Our target is a bacterial repeat domain-containing protein from Actinomycetes.

Here is its sequence: MIKTGLVPFVAASMLALGFPVAGTAAPGAVAAAPALAAVAVSQGTVVGGTPVTGTVTLTSAAPAGGLAVPLTSDNTMAATVPSSVTVAAGAVSASFPVTTFVVPNPQSALIIGVAGGVTKYAIVTVTTGSQANRGSISLARGGTGGGRVTSQPPGVDCVFTATTTTGACNNVFFPAGTQVRLEARPAPGSSFQGWEFETSCRDAPKVTIAAGVAHICRPGFRQR

And here is the starting minibinder: MRRLRLIEIEDRDVDLNGNVILALKAEDEDTGEEVQVVVRYPADDPSSILYAIWYTPKDNKLSSTLSDEIEEAIKRLIEQARKR

Predicted starting complex, target first:
Amino acid sequence: MIKTGLVPFVAASMLALGFPVAGTAAPGAVAAAPALAAVAVSQGTVVGGTPVTGTVTLTSAAPAGGLAVPLTSDNTMAATVPSSVTVAAGAVSASFPVTTFVVPNPQSALIIGVAGGVTKYAIVTVTTGSQANRGSISLARGGTGGGRVTSQPPGVDCVFTATTTTGACNNVFFPAGTQVRLEARPAPGSSFQGWEFETSCRDAPKVTIAAGVAHICRPGFRQR
Amino acid sequence: MRRLRLIEIEDRDVDLNGNVILALKAEDEDTGEEVQVVVRYPADDPSSILYAIWYTPKDNKLSSTLSDEIEEAIKRLIEQARKR
Repeated sequence: MIKTGLVPFVAASMLALGFPVAGTAAPGAVAAAPALAAVAVSQGTVVGGTPVTGTVTLTSAAPAGGLAVPLTSDNTMAATVPSSVTVAAGAVSASFPVTTFVVPNPQSALIIGVAGGVTKYAIVTVTTGSQANRGSISLARGGTGGGRVTSQPPGVDCVFTATTTTGACNNVFFPAGTQVRLEARPAPGSSFQGWEFETSCRDAPKVTIAAGVAHICRPGFRQR
Repeated sequence: MRRLRLIEIEDRDVDLNGNVILALKAEDEDTGEEVQVVVRYPADDPSSILYAIWYTPKDNKLSSTLSDEIEEAIKRLIEQARKR
């Protein structure tokens, strides 16, 4: 039985070949082209760096030559995918790798696929490890002036004015072993005099995060 | 300016940070063609789109580039979805 085209007249040709027919389609029926039925992931929540398997499923078997399913991730800092996955001819599904990364804070990524005019997605939540494997940075005011302190990797972003301290200034967590580089930028009318001594932050502007430690760092902004 | 009319909310989700995820089927009012949109935005600030992708089945074209015109059309589409 040939399931192509808009008319069933090919069925008469198949009788000459002696093929058994297990059921009959209605005359004039046309099989719908495959579309994307689902995108799924082997685990919806993982610690960053854990491999995840994605799967695309079609509404019907892929045609001869297979069916390429374009893929994308909306948050490549948390998870990446190949640009496509091919469902082999006659198959209804295919698997693809979802690569996850260490993240500073829990985040999610949408894994989006498209096939046959249909868009589907799955969510992968990427978490941090145990808090026992993390340390924190807090900034203490070191002078009368103002300025901004930021970090690489991102996390610290703190603004000191004469009267306020605002932003990500306290209890900013990083994985243990992370080398955090602090950048201090004085406000107009201030200068940066360096990092004042703190036992927990001896090596500022480079801070190696120790597990379970609160690193207190003191930028010396001086009013001119 | 591209104008989109909501046909159907195909899916609605919330991520771990409280951002809304919508999968929307829409019609481009200028062309009559179908557009599928997947969008993520903060629940407390729908105008601050974090990610959007749109797909046009007729052209088999997937795009994530947000011009000001396209972003405004998607914001208006989100407004339609929030009223349902």

Every structure and every effect on binding that follows is computed, not measured.

We begin with p.Asp11Phe, in the binder's first strand, where the aspartate rests against the target's Tyr121. After this replacement, the binder likely binds more loosely. Phenylalanine reaches target Ile123 as well, but the binder shifts, and its Asp13 and Leu16 lose contacts. The ring may be too bulky here. The parent, meaning our best design so far, stays unchanged.

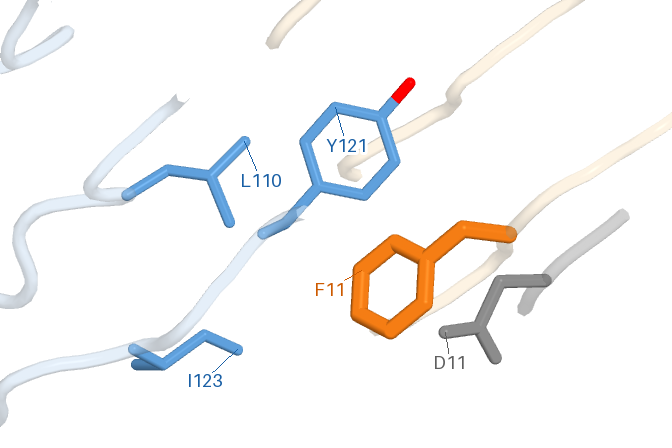
Here is p.Asp11Phe, old side chain gray and new one orange, with target Leu110, Tyr121 and Ile123 in blue. Here and below, any dashes link polar atoms that lie close in one sampled model; the text follows the consensus of the predictions, so the two can differ.

Next is p.Leu16Trp, at a loop leucine touching target Pro106, Gln107, Ser108 and Thr125. The predicted interface is about as good as the parent's. Tryptophan keeps Pro106 and Thr125 and makes a backbone hydrogen bond to Ser108, while binder Arg40 loses a bond to that serine, perhaps an even trade.

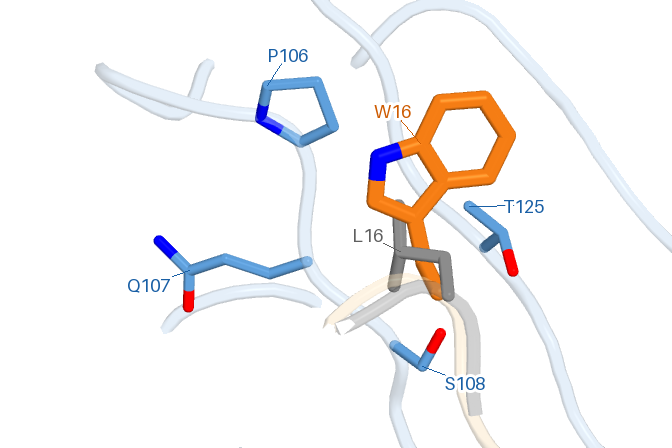
We see p.Leu16Trp beside target Pro106, Gln107, Ser108 and Thr125.

Now take p.Asp11Gly, p.Asp15Asn and p.Arg40Glu together. Asp11 meets target Tyr121, and Asp15 grazes target Ser108. Arg40, in the third strand, hydrogen-bonds to that serine and forms a salt bridge with target Asp74. This candidate's modelled grip loosens. Asn15 settles against the serine, but glycine hardly reaches the tyrosine, and Glu40 puts negative charge beside Asp74. Repulsion is plausible, though we cannot separate the three effects.

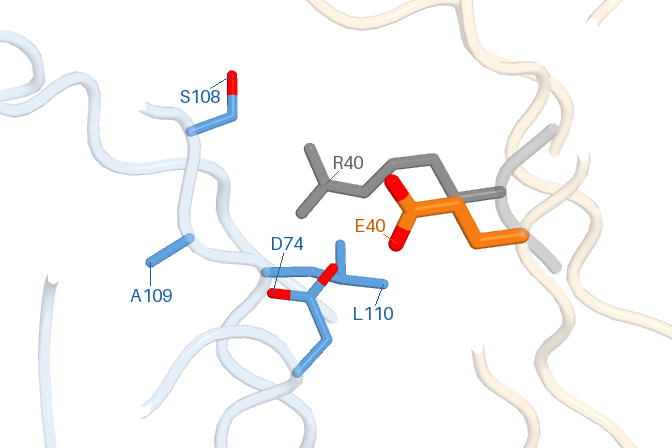
This is p.Arg40Glu near target Asp74 and Ser108.

The next candidate combines p.Asp11Tyr, p.Ile21Leu and p.Gln36Leu. Asp11 and the second strand's Ile21 share target Tyr121, and the isoleucine also touches target Leu110 and Ile123. Gln36, in the third strand, hydrogen-bonds to target Gly117 and Thr119. This is a weaker predicted binder than the parent. The pose moves, Leu21 keeps only Leu110, and Leu36 touches Thr119 without hydrogen bonds. Those losses, or another ring at position 11, could be responsible.

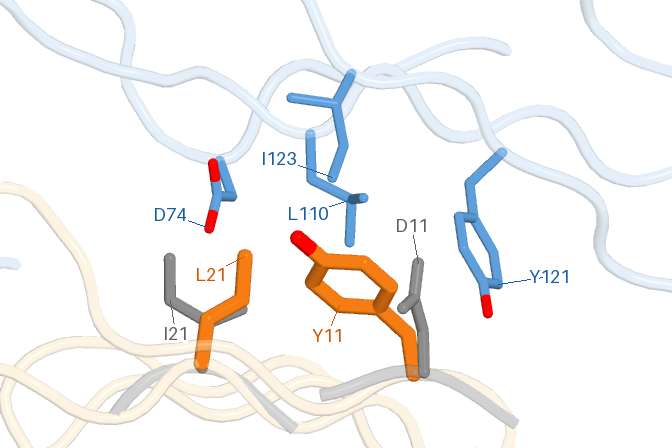
We see p.Ile21Leu and p.Asp11Tyr near target Leu110, Tyr121 and Ile123, with the old binder overlaid on the new pose.

What about p.Asp11Ala, at that same aspartate against target Tyr121? The thing to know is that it is predicted to strengthen the interaction, so it becomes the parent. Alanine still touches the tyrosine. A methyl group probably suits the aromatic ring, supplying contact without charge or crowding.

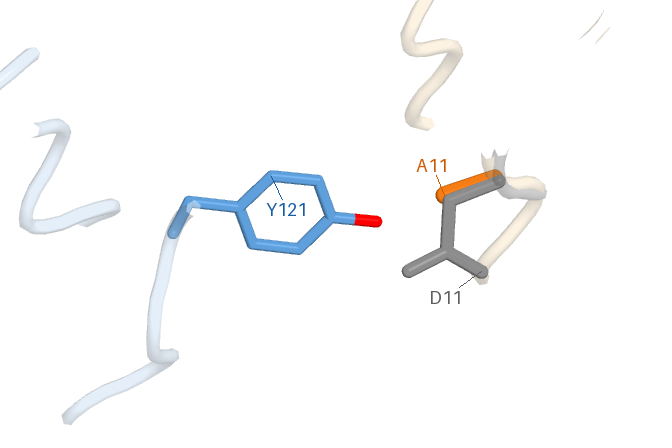
Here is p.Asp11Ala against target Tyr121, with the old binder overlaid on the new pose.

Onto that go p.Asp13Glu, p.Leu16Ala and p.Tyr51Glu. Asp13 hydrogen-bonds to target Tyr121, Leu16 lies along target Pro106 to Ser108, and Tyr51, in the fourth strand, leans on target Asp74. After these replacements, the binder likely binds far more loosely. No reliable pose emerges, so we can only suspect lost loop packing, a disturbed hydrogen bond or repulsion from Asp74.

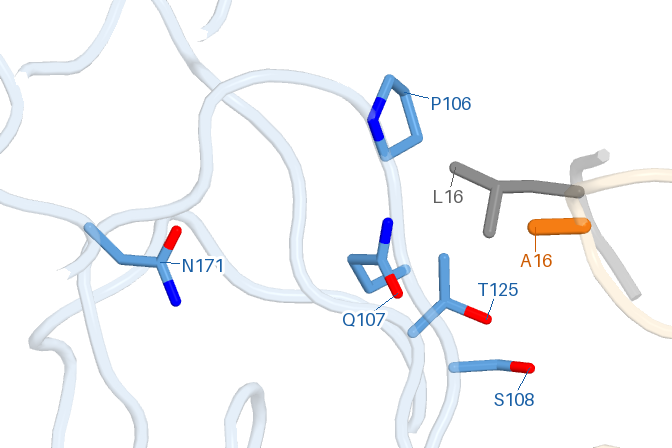
This is p.Leu16Ala with target Pro106, Gln107 and Ser108.

Consider p.Asn17Gly, at a loop asparagine that just brushes target Pro106, Asn170 and Asn171. The interface is likely on a par with the parent's. Glycine makes no lasting contact, and although contacts appear elsewhere, the side chain seems dispensable in this parent. We keep the asparagine.

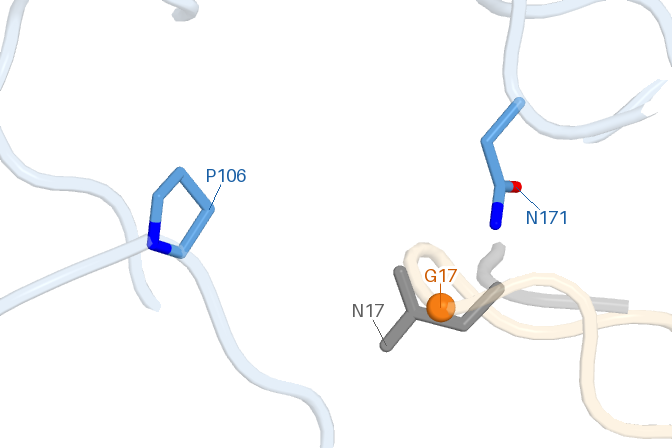
We see p.Asn17Gly near target Pro106 and Asn171.

Next door, p.Leu16Ile replaces the leucine lying along target Pro106, Gln107 and Ser108. The modelled grip tightens, and we carry this forward. In a shifted pose, isoleucine reaches target Thr125 and makes a backbone hydrogen bond to Ser108. Binder Asn17 now bonds to the Pro106 backbone, and binder Val38 meets target Tyr121. Tryptophan made the serine bond too, so the benefit may lie in how the whole binder settles.

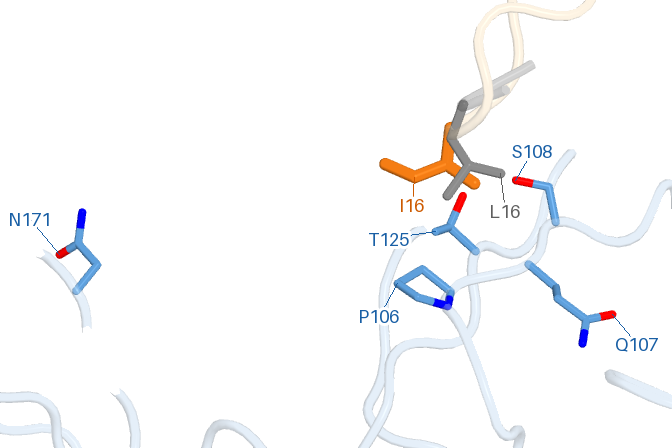
Here is p.Leu16Ile among target Pro106, Gln107, Ser108 and Thr125.

Now come p.Ile21Gln, p.Arg40Pro and p.Leu62Phe. Ile21 covers target Leu110, Tyr121 and Ile123, Arg40 pairs with target Asp74, and the loop residue Leu62 skims target Val114. This candidate is predicted to be a far weaker binder, and it cannot be placed with confidence. A polar group on a hydrophobic patch could hurt, as could a proline that removes a salt bridge and interrupts a strand.

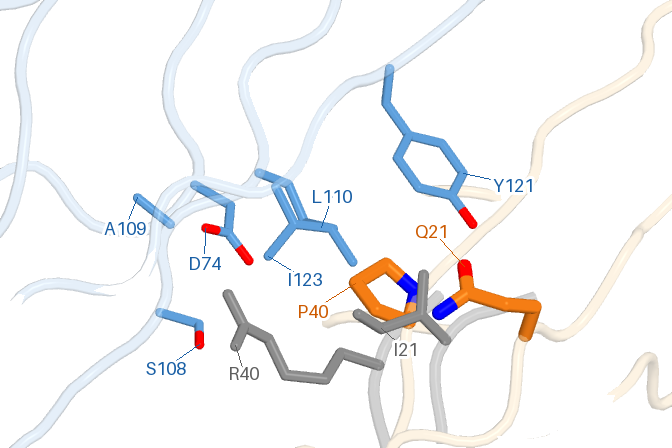
We see p.Arg40Pro and p.Ile21Gln superimposed on the parent's pose, near target Asp74, Ser108, Leu110 and Tyr121.

With p.Arg40Ser, we change only the arginine holding target Asp74 and the Ser108 backbone. The point here is that it greatly weakens the predicted interaction. Serine finds no stable partner, the binder shifts, and its Asn17 loses the bond to target Pro106. Arginine's reach and positive charge both appear to matter.

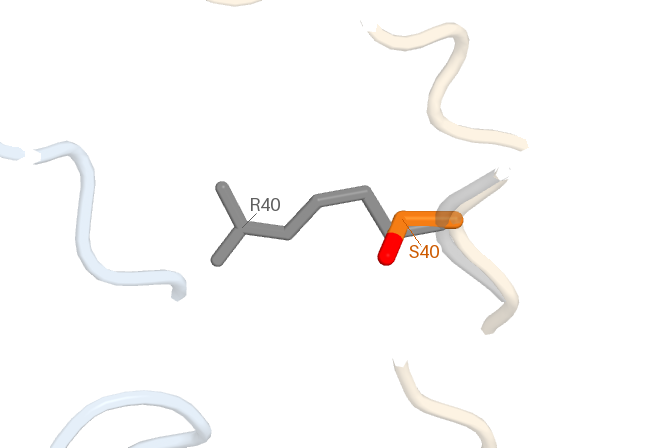
This is p.Arg40Ser, with the old binder overlaid on the new pose and no target residue near enough to draw.

Then we have p.Gln36Tyr, p.Ile53Val and p.Leu66Pro. Gln36 bonds to target Gly117 and Thr119, the fourth strand's Ile53 touches target Ile112, and the loop's Leu66 has no regular partner on the target. After these replacements, binding is likely looser. Tyr36 holds Gly117 but loses Thr119, Val53 keeps Ile112, and Pro66 stays out of contact. Lost hydrogen bonds or a strained loop might explain it.

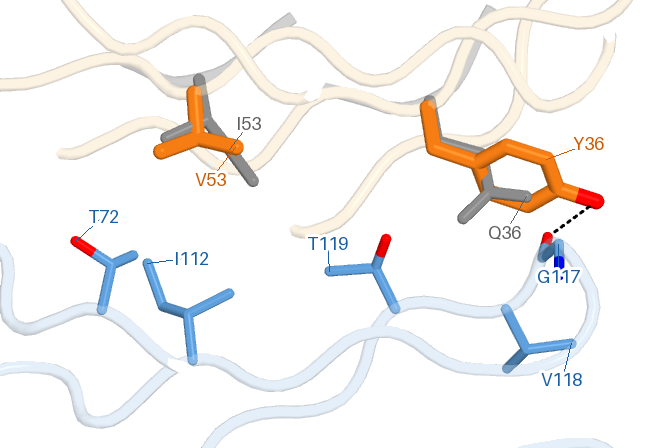
Here are p.Gln36Tyr and p.Ile53Val with target Ile112, Gly117 and Thr119.

Next, p.Ile53Glu changes just that isoleucine against target Ile112. The interface is likely poorer than the parent's. Glutamate makes no sustained contact, and binder Ile21 slips off target Ile123. A carboxylate is presumably a poor partner for this hydrophobic spot.

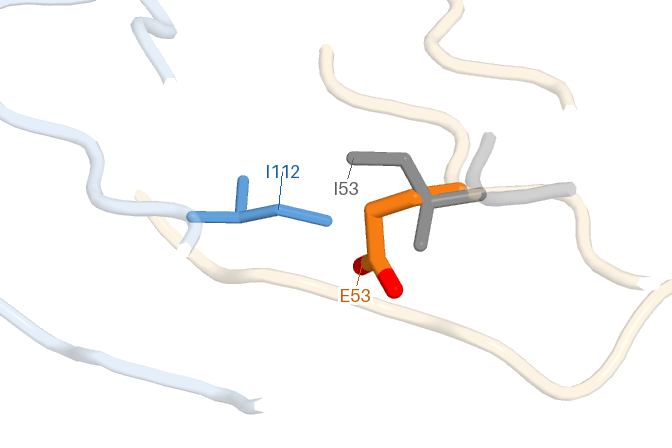
We see p.Ile53Glu opposite target Ile112.

With p.Ala11Val, we return to the alanine on target Tyr121. The computed grip loosens. Valine keeps that contact, and binder Glu10 even gains a salt bridge to target Lys120, but binder Asp13 loses its hydrogen bond and packing with the tyrosine. Even modest branching seems to crowd this corner.

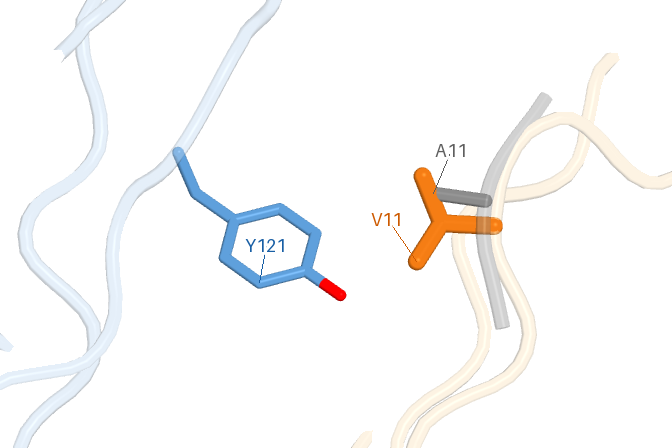
This is p.Ala11Val beside target Tyr121.

Another candidate brings p.Ala23Asn, p.Tyr51Arg and p.Ile53Val. Ala23, in the second strand, touches target Tyr121, Tyr51 touches target Asp74 and Ile112, and Ile53 shares Ile112. This is a far stronger predicted binder, and it becomes the parent. Asn23 hydrogen-bonds to the target's Thr119 backbone, Arg51 bonds to the target's Asp74 backbone and Asn75, and Val53 adds target Thr72. As the pose shifts, binder Ile16 and Gln36 give up hydrogen bonds. The new polar contacts may outweigh those losses, but no single replacement can take the credit.

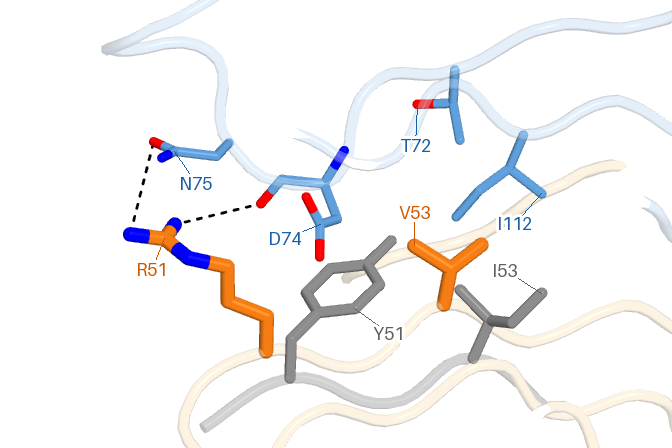
Here are p.Tyr51Arg and p.Ile53Val with target Thr72, Asp74, Asn75 and Ile112.

Now p.Arg51Lys replaces the arginine bonded to target Asp74 and Asn75. What matters is that it leaves the predicted interaction about the same, so arginine stays. Lysine simply rests against Asp74. Those hydrogen bonds therefore look dispensable, and a long, positive side chain may be enough.

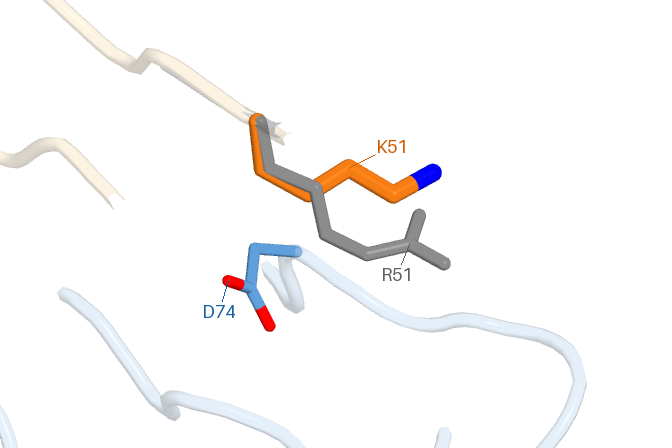
We see p.Arg51Lys by target Asp74, with the old binder overlaid on the new pose.

Take p.Asn60Trp, at a loop asparagine with no consistent target contact. After this replacement, the binder likely holds more loosely. Tryptophan finds no partner either, yet binder Leu62 loses target Ile112 and Val114, and binder Arg51 loses packing against target Asn75. The effect looks indirect, perhaps through the loop's shape.

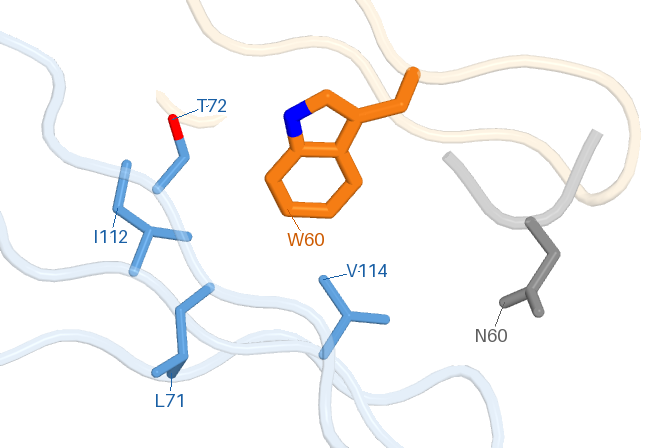
This is p.Asn60Trp with target Leu71, Thr72, Ile112 and Val114, the old binder overlaid on the new pose.

In the fourth strand, p.Tyr55Ile replaces a tyrosine lying against target Val114. The interface is likely worse than the parent's. Isoleucine keeps Val114 and adds target Thr119, but binder Gln36 loses that threonine and binder Arg51 lets go of target Asn75. Since lysine managed without Asn75, the contacts do not fully explain this result.

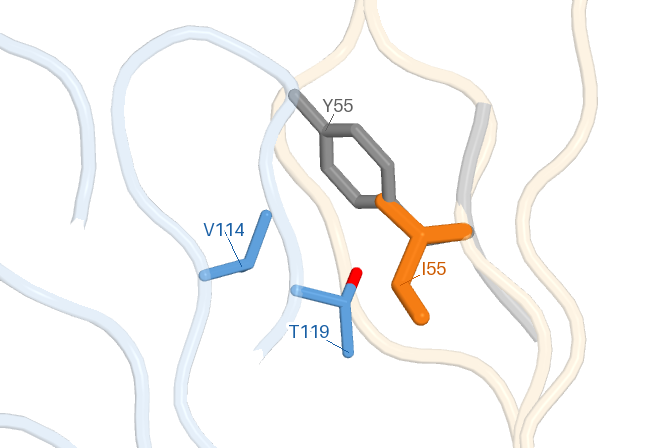
Here is p.Tyr55Ile beside target Val114 and Thr119.

So the best design carries p.Asp11Ala, p.Leu16Ile, p.Ala23Asn, p.Tyr51Arg and p.Ile53Val. It is predicted to bind far better than the start, with a confidently modelled interface.

Here is its sequence: MRRLRLIEIEARDVDINGNVILNLKAEDEDTGEEVQVVVRYPADDPSSILRAVWYTPKDNKLSSTLSDEIEEAIKRLIEQARKR

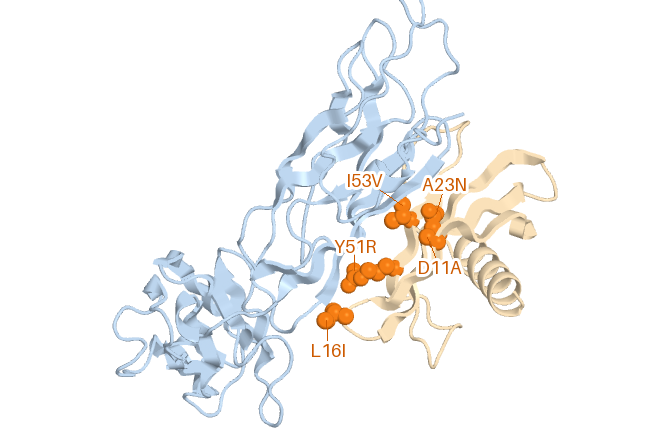
The whole complex shows the target in pale blue, the binder in pale orange and the changed side chains as orange spheres.

What does this target want? The predictions favor hydrophobic contact across its strands: binder Ile21 on target Leu110, Tyr121 and Ile123, and binder Val38, Val53, Tyr55 and Leu62 around target Ile112 and Val114. Beside target Tyr121, they favor a small alanine at binder position 11, with Asp13 free to hydrogen-bond. In the binder's loop, they prefer isoleucine to leucine at 16.

Near target Asp74, they favor positive charge, most clearly arginine at binder position 40. Arginine or lysine serves at 51, though the gain there comes bundled with asparagine at 23 and valine at 53.

And they argue against bulk at binder position 11, a short side chain at 40, acid at 53 or probably anywhere facing target Asp74, isoleucine at 55, and tryptophan at 60, even though that position makes no steady contact itself.